Side-chain replacements in a minibinder against a death-on-curing family toxin

Target, a type II toxin-antitoxin system death-on-curing family toxin from Chloroflexota (possibly one domain of it): MNSPNDDDTHSEDIHINEAVSDETGQDDPTEEAPSVVYLTVNDLYNINEQVVKGIPFVRDYYLLQSAARRPRIRIFGQPQFPTLLDKAAALLHSLAYRHLFTDGNKRTAARAVSLFLEHNGIQPTWKERDLADFLLKVAQEDTDTDTIAAWLAAHTTKADS

Starting minibinder, 63 residues: MNIYRNIYYLFTEDVNYEGKLYRANFVQVEIYDSDSSSEPDRTKLFAILERDGEKIFSEVELD

Here is the predicted structure of the unmutated complex.
């Protein structure tokens, strides 16, 4: 009786393969790996509050949540942003380009990226004007994360600690 | 029981998988534990990889 229970042309054209059922975390390092310190949704919210000096208004909560999570994503067991600079680039892009807040998105991106890098042992060496100019470019052009990571690499150094 | 509803597009990335370049659409999916819930019990991030009409669905994991 119930034959056509597969792909439905009346709904979104999304075909779910069995990939959902089997992939688990496969990261099995043989030595202790340093833990990355990630910013949370609360951290991003508080940073925006500080830069706008007022109450943050979030335009899209799922995009805000995704900005906090994006540096951490893995698919098929592979990190999509494997290095600290790749992770910082993903964070920067999400905050500068995606209009997560009604105000202060570039300033939030600037502060958040600086904190992420510093918490993870990377010292920014940029002048604030150079970062501001770069963030404007990212906001206007949808600059890809590889380009952002290269810019960050040229404007950072490992901290002495 | 997991009821998967409401797919929200978030962003797209190019992803190399098994030697092929896919466009991966990252989506937030709302999950309900029952039909009668008025709001999702949780959300989960998925990637939908597309190439020439082929679609591959993958759960996204977080570090």
């Amino acid at each position: 009786m119930n034959s056509p229970n597969d792909d439905d042309t009346h709904s979104e054209d999304i075909h779910i393969n069995e990939a959902v059922s089997d992939e688990t975390g496969q990261d099995d390092p043989t030595e202790e790996a340093p833990s990355v310190v990630y910013l949370t949704v609360n951290d991003l919210y508080n940073i925006n509050e500080q830069v706008v000096k007022g109450i943050p208004f979030v335009r899209d909560y799922y995009l805000l949540q995704s900005a906090a999570r994006r540096p951490r994503i893995r698919i098929f067991g592979q990190p999509q942003f494997p290095t600290l600079l790749d992770k910082a680039a993903a964070l920067l892009h999400s905050l500068a380009y995606r209009h997560l807040f009604t105000d202060g998105n570039k300033r939030t991106a600037a502060r958040a990226v600086s904190l992420f890098l510093e918490h993870n042992g990377i010292q920014p060496t940029w002048k604030e004007r150079d970062l501001a100019d770069f963030l404007l470019k990212v906001a206007q052009e949808d600059t890809d994360t590889d380009t952002i990571a290269a810019w960050l690499a040229a404007h950072t150094t490992k901290a002495d600690s | 029981m997991n009821i998967y509803r409401n797919i929200y597009y978030l962003f797209t990335e190019d992803v190399n998988y098994e030697g092929k370049l896919y466009r991966a659409n990252f989506v937030q999916v709302e999950i309900y534990d029952s039909d009668s819930s008025s709001e999702p019990d949780r959300t989960k991030l998925f990637a939908i990889l597309e190439r020439d009409g082929e679609k591959i669905f993958s759960e996204v994991e977080l570090d």

The target site mixes hydrophobic and aromatic residues (Tyr62, Ile73, Ile75, Phe76) with arginines in helices (Arg69, Arg70, Arg98) and a loop (Arg72, Arg74). The starting binder meets it with its β-strands and C-terminal tail. All structures and changes in binding described here come from computation, not experiment. Each step modifies the reference, the best design so far. Residues belong to the binder unless identified as the target's.

1. Gln28 to Trp together with Leu62 to Trp is predicted to weaken binding. On strand 2, Trp28 keeps target Tyr62 and adds target Arg69, while in the tail Trp62 loses leucine's contact with target Ile73. The binder shifts, and Val15 leaves target Ile75. The added bulk may fit poorly, but neither replacement can be blamed individually.

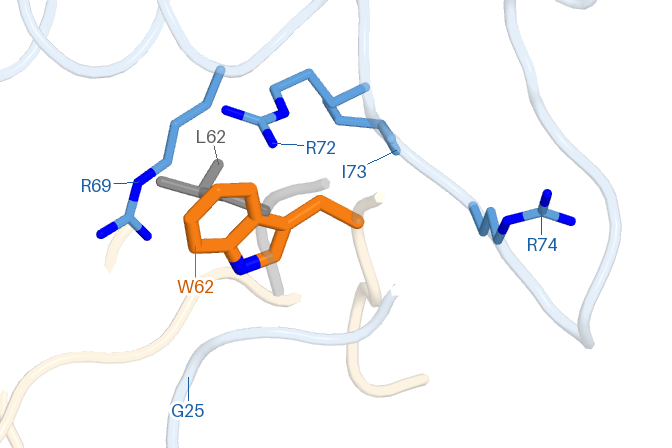
Leu62 to Trp near target Arg69, Arg72 and Ile73, with the old side chain gray, the new one orange and target residues blue. Here and below, any dashes link polar atoms that lie close in one sampled model; the discussion ignores those that don't recur across predictions.

2. With Lys55 to Leu, on strand 4, predicted binding is weaker. The lysine has no persistent contact with the target, and the variant cannot be placed reliably, so the contacts offer no explanation.

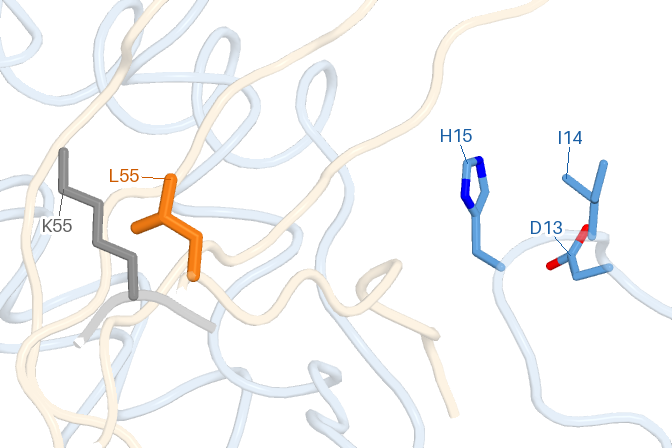
Lys55 to Leu, with target Asp13, Ile14 and His15.

3. Phe46 to Tyr, on strand 3, is predicted to be neutral. Neither ring touches the target consistently, so the added hydroxyl apparently has no partner there. The starting design remains the reference.

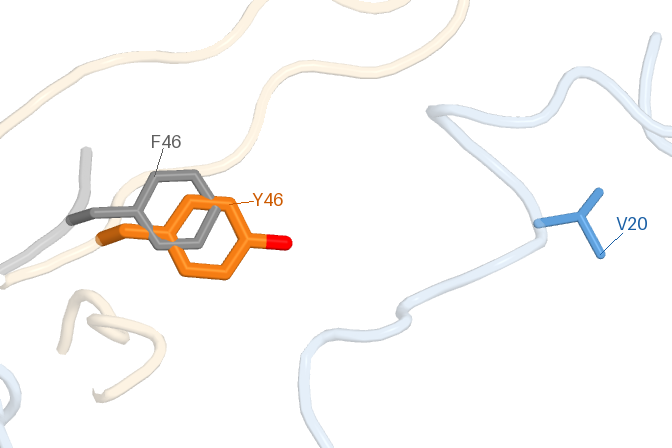
Phe46 to Tyr, with target Val20.

4. Phe11 to Trp and Asp63 to Tyr together leave predicted binding about the same. On strand 1, Trp11 retains target Ser66, Ile73 and Arg98 and adds target Arg70. At the C-terminus, Tyr63 gives up salt bridges to target Arg74 and Lys87, instead lying along the target loop and hydrogen bonding to that lysine. The binder moves, and gains may offset losses.

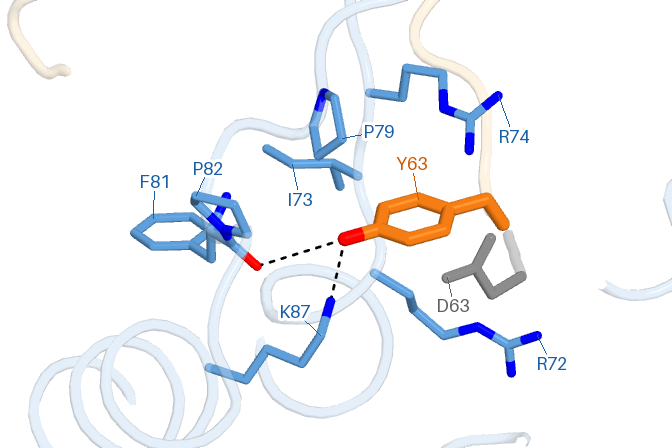
Asp63 to Tyr, with target Arg72, Ile73, Arg74, Pro79 and Lys87.

5. Ile56 to Arg, on strand 4, makes little difference to the modelled interaction. Both side chains rest against target Phe76, and Leu49 gains contact with target Ile75. The aliphatic stem of arginine can probably stand in for isoleucine here.

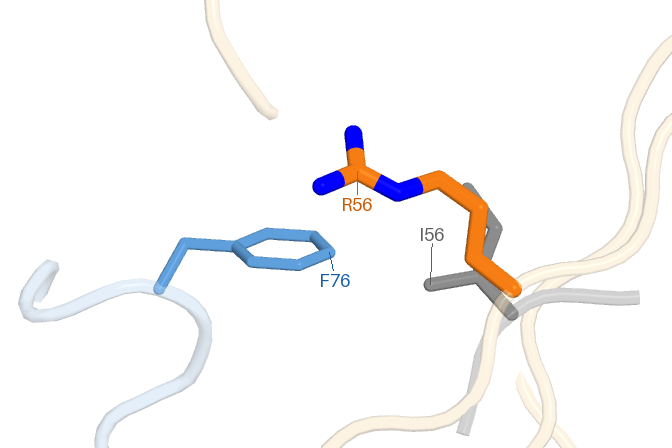
Ile56 to Arg beside target Phe76, with the old binder overlaid on the new pose.

6. Leu45 to Val, on strand 3, is predicted to be deleterious. Leucine has no stable target contact, and valine only grazes target Arg69. The binder repositions and Leu10 reaches target Ser66, but these changes do not account for the decline.

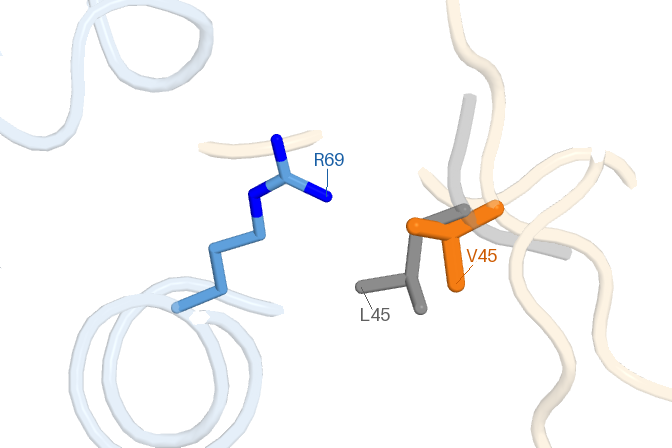
Leu45 to Val near target Arg69, with the old binder overlaid on the new pose.

7. After Ser58 to Phe, on strand 4, the design is predicted to bind more weakly. Both residues contact target Phe76, but Ile56 now loses that ring, suggesting that phenylalanine crowds its neighbor. Leu10 also leaves target Tyr62, and Asp63 loses its salt bridge to target Lys87.

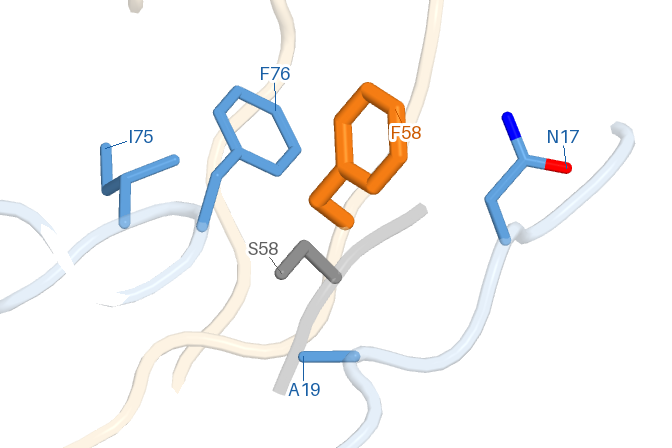
Ser58 to Phe, with target Asn17, Ala19, Ile75 and Phe76.

8. Thr43 to Glu combined with Phe57 to Ile is predicted to be neutral. On strand 3, a marginal contact with target Tyr62 gives way to a salt bridge with target Arg69, which also hydrogen bonds to Gln28 as the binder shifts. On strand 4, Ile57 loses phenylalanine's contact with target Ile16. The two effects may cancel.

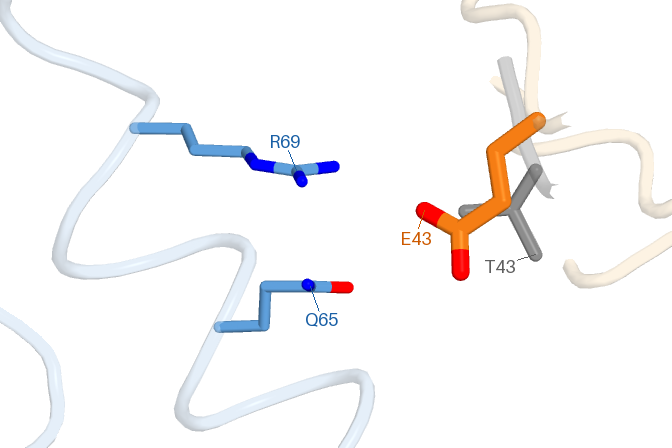
Thr43 to Glu near target Gln65 and Arg69, with the old binder overlaid on the new pose.

9. With Phe11 to Tyr, predicted binding is essentially unchanged. Phenylalanine touches target Ser66, Ile73 and Arg98, whereas tyrosine, in an altered pose, keeps only the arginine. Together with step 4, this suggests that the position tolerates different aromatic rings.

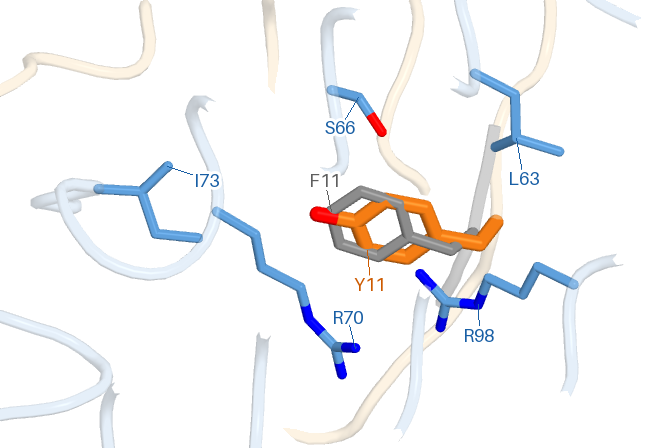
Phe11 to Tyr near target Ser66, Ile73 and Arg98, with the old binder overlaid on the new pose.

10. Lys55 to Asn has no clear effect on predicted binding. The binder shifts, but neither residue holds a contact with the target. Set beside the leucine of step 2, this may reflect a preference for a polar side chain.

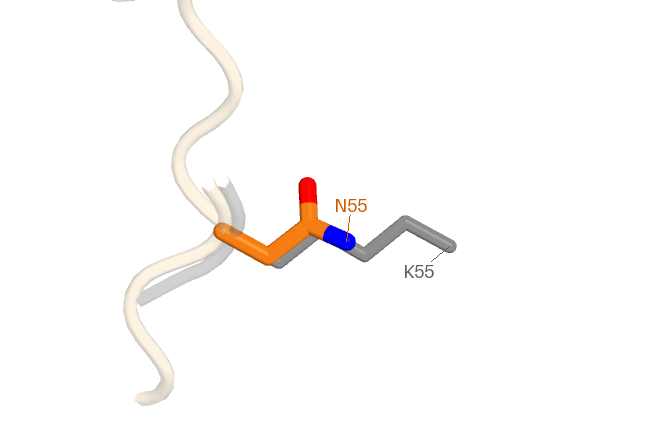
Lys55 to Asn, with the old binder overlaid on the new pose and no target residue close enough to show.

11. Leu45 to Glu is predicted to strengthen binding. Where leucine has no regular partner, glutamate forms a salt bridge with target Arg69. As the binder resettles, Leu10 gains target Ser66 and Glu13 gains target Phe81 and Thr145, while Asp63 stops packing against target Tyr38. Charge pairing, which neither leucine nor valine can offer, is the likely benefit. This design becomes the reference.

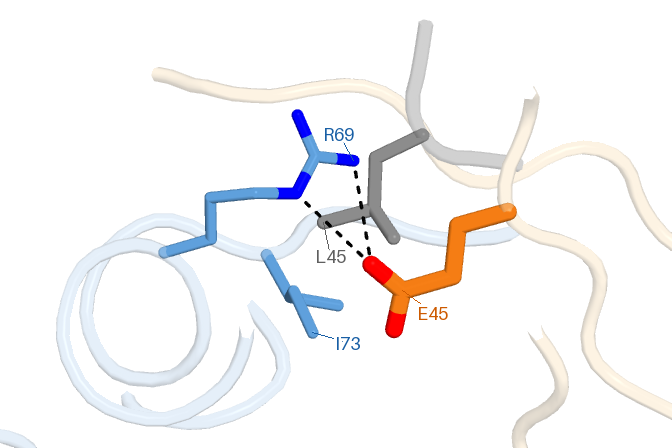
Leu45 to Glu, with target Arg69 and Ile73.

12. With Leu62 to Glu, the modelled interaction gets stronger. The tail residue gives up target Ile73 but still lies against target Arg69 and Arg72, now forming a salt bridge with the former. The pose adjusts, bringing Tyr9 against target Arg98 and Gln28 into a hydrogen bond with target Arg69. An acid appears to suit this basic patch better than leucine. Glu62 joins Glu45 in the reference.

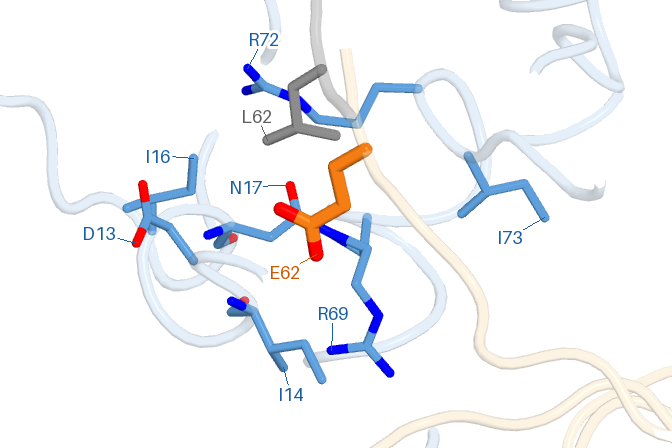
Leu62 to Glu, with target residues including Arg69, Arg72 and Ile73.

13. After Leu10 to Tyr, on strand 1, the design is predicted to bind far more weakly. Leucine sits against target Tyr62 and Ser66, and its backbone hydrogen bonds to target Arg98. The variant has no dependable modelled position, so it is only an inference that the larger ring cannot fit against this helix.

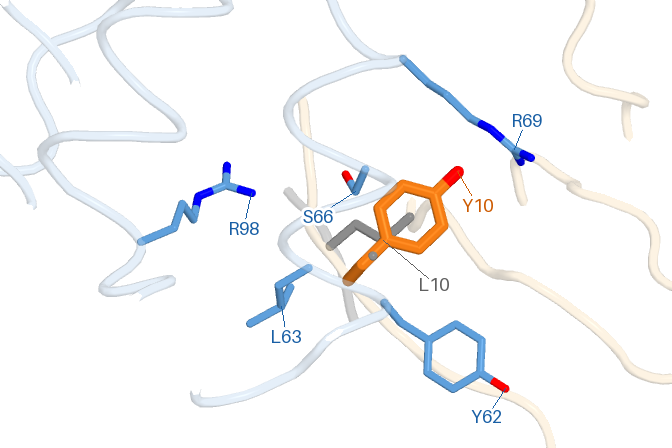
Leu10 to Tyr, with target Tyr62, Leu63, Ser66 and Arg98.

14. Glu45 to Leu together with Phe57 to Met is predicted to be strongly deleterious. Leu45 still touches target Arg69 but cannot form the salt bridge. Met57 brushes target Phe76, where Phe57 has no steady contact in this reference. The binder shifts, and Tyr9, Leu10 and Phe11 each lose a contact, although others form. Step 11 points to the missing charge as a cause, but methionine may contribute.

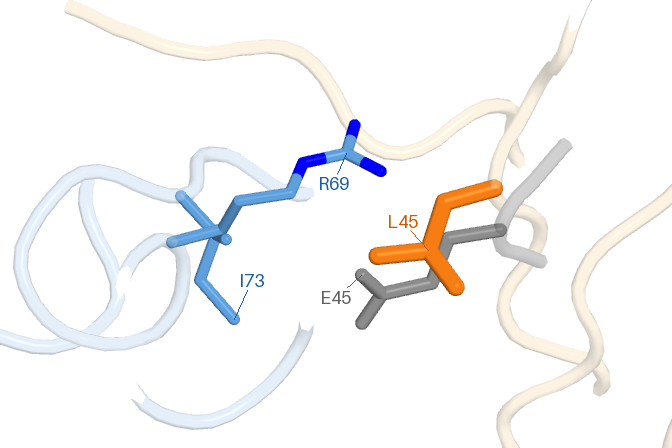
Glu45 to Leu, with target Arg69 and Ile73.

15. Glu59 to Leu, on strand 4, makes predicted binding weaker. Both residues only skim target Arg74 and Ile75, and leucine also grazes target Ser21 in a shifted pose. Losing a negative charge near the arginine may matter, but such faint contacts leave the cause uncertain.

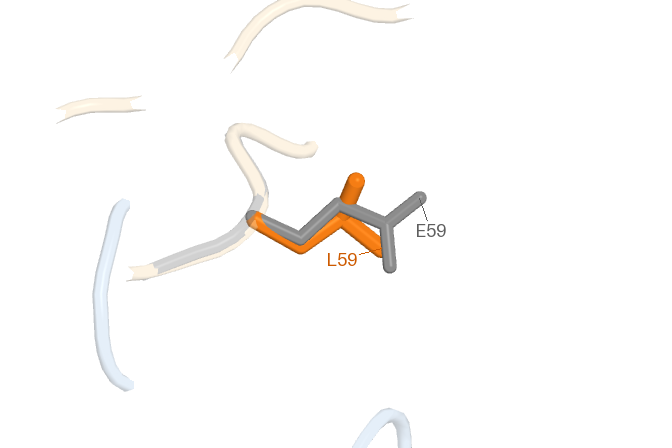
Glu59 to Leu, with the old binder overlaid on the new pose and no target residue close enough to show.

16. With Glu13 to His and Ser58 to Val, the design is predicted to bind more tightly. On strand 1, His13 gives up a salt bridge to target Arg70 and a hydrogen bond to target Thr145, keeps target Phe81, and hydrogen bonds to the backbone of target Gln80. Val58 keeps target Phe76 and adds target Ala19 and Ile75. A compact, strand-favoring side chain may fit where the phenylalanine of step 7 does not. The binder shifts, losing some other contacts with target Ile75 and Phe76, while Tyr4 pairs backbones with target Ile14 and Arg5 forms a salt bridge with target Asp13. Both replacements enter the reference, their separate contributions unknown.

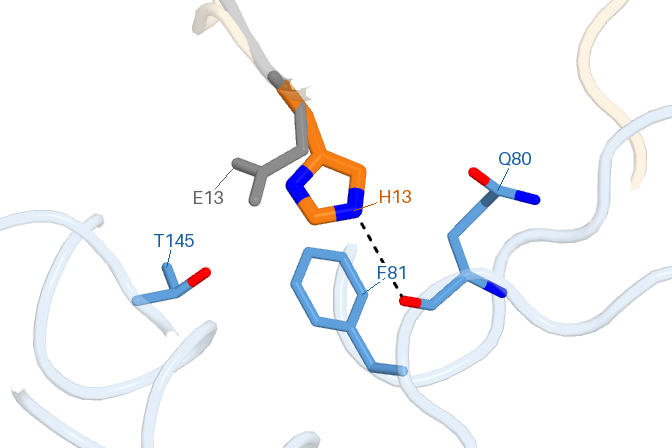
Glu13 to His near target Gln80, Phe81 and Thr145, with the old binder overlaid on the new pose.

17. Phe11 to Asp combined with Ile56 to Val is predicted to weaken binding. Asp11 trades packing against target Arg70 and Ile73 for a salt bridge to target Arg98, which loses its contacts with Tyr9 and the Leu10 backbone. Val56 loses target Ala19 and scarcely reaches target Asn17. The new charge pair apparently fails to repay the lost packing, though either replacement could be responsible.

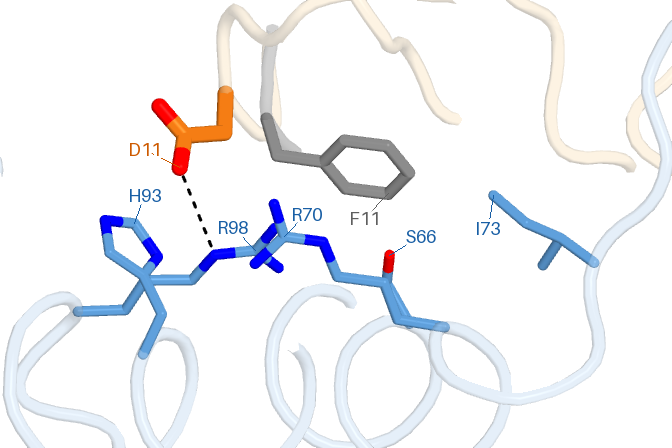
Phe11 to Asp, with target Arg70, Ile73 and Arg98.

18. After Arg5 to His, on strand 1, the modelled interaction gets weaker. The shorter, mostly uncharged histidine loses the salt bridge to target Asp13. Neighboring Tyr4 loses its backbone hydrogen bond to target Ile14 and its packing against target Ile16, suggesting that the arginine helps hold this target segment in place.

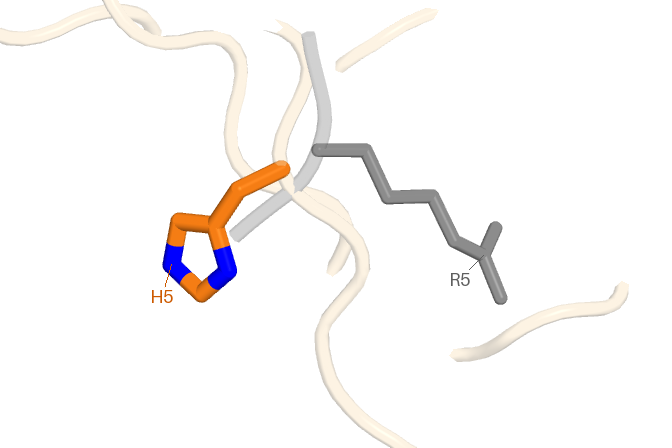
Arg5 to His, with the old binder overlaid on the new pose and no target residue close enough to show.

19. Glu30 to Ser, on strand 2, is predicted to be deleterious. Glutamate both lies against target Tyr62 and hydrogen bonds to it, whereas serine seems too short to reach. Leu10 and Thr43 also lose that ring, and new contacts between Tyr8 and target Asp60 apparently do not compensate.

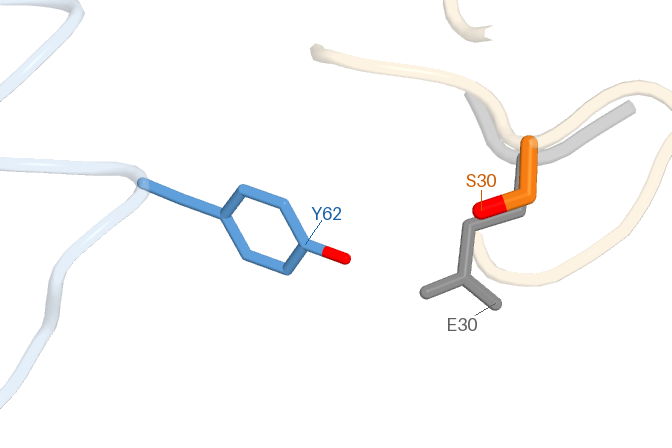
Glu30 to Ser, with target Tyr62.

The best design overall is the reference from step 16, carrying Glu13 to His, Leu45 to Glu, Ser58 to Val and Leu62 to Glu. It is predicted to bind far more tightly than the starting design, and its interface is modelled with confidence.

Final sequence: MNIYRNIYYLFTHDVNYEGKLYRANFVQVEIYDSDSSSEPDRTKEFAILERDGEKIFVEVEED

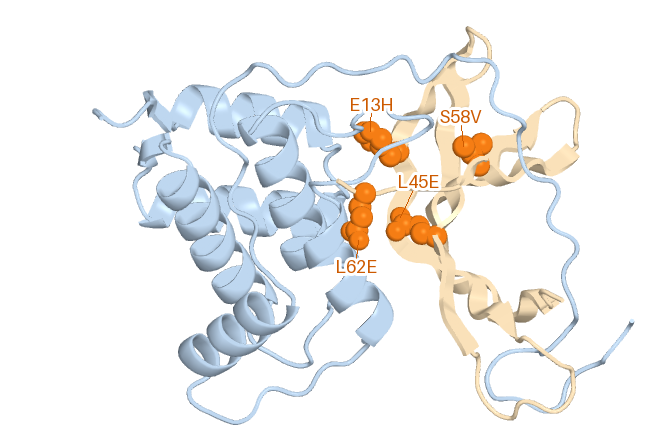
The final complex, with the target pale blue, the binder pale orange and side chains that differ from the start as orange spheres.

Against this target, the predictions favor acidic side chains facing target Arg69. Glutamate helps at binder position 45 and further at 62, although only Glu45 retains its salt bridge in the final model. They also favor a long basic residue at position 5 for target Asp13, and glutamate at 30 to reach target Tyr62. The packing they favor comes from leucine at 10 against target Tyr62 and Ser66, an aromatic ring at 11, and His13 and Val58, supported only as a pair, against target Phe81 and target Ile75 and Phe76 respectively. Backbone hydrogen bonds from Tyr4, Phe57, Glu61 and Asp63 complete the modelled interface.

The predictions disfavor large rings at positions 10 and 58, paired tryptophans at 28 and 62, leucine at 55 or 59, and shorter side chains that break the polar contacts at 5 or 30. A new salt bridge is not enough in itself: the designs that gain one at position 11 or 43 also lose packing, and neither is predicted to bind more tightly.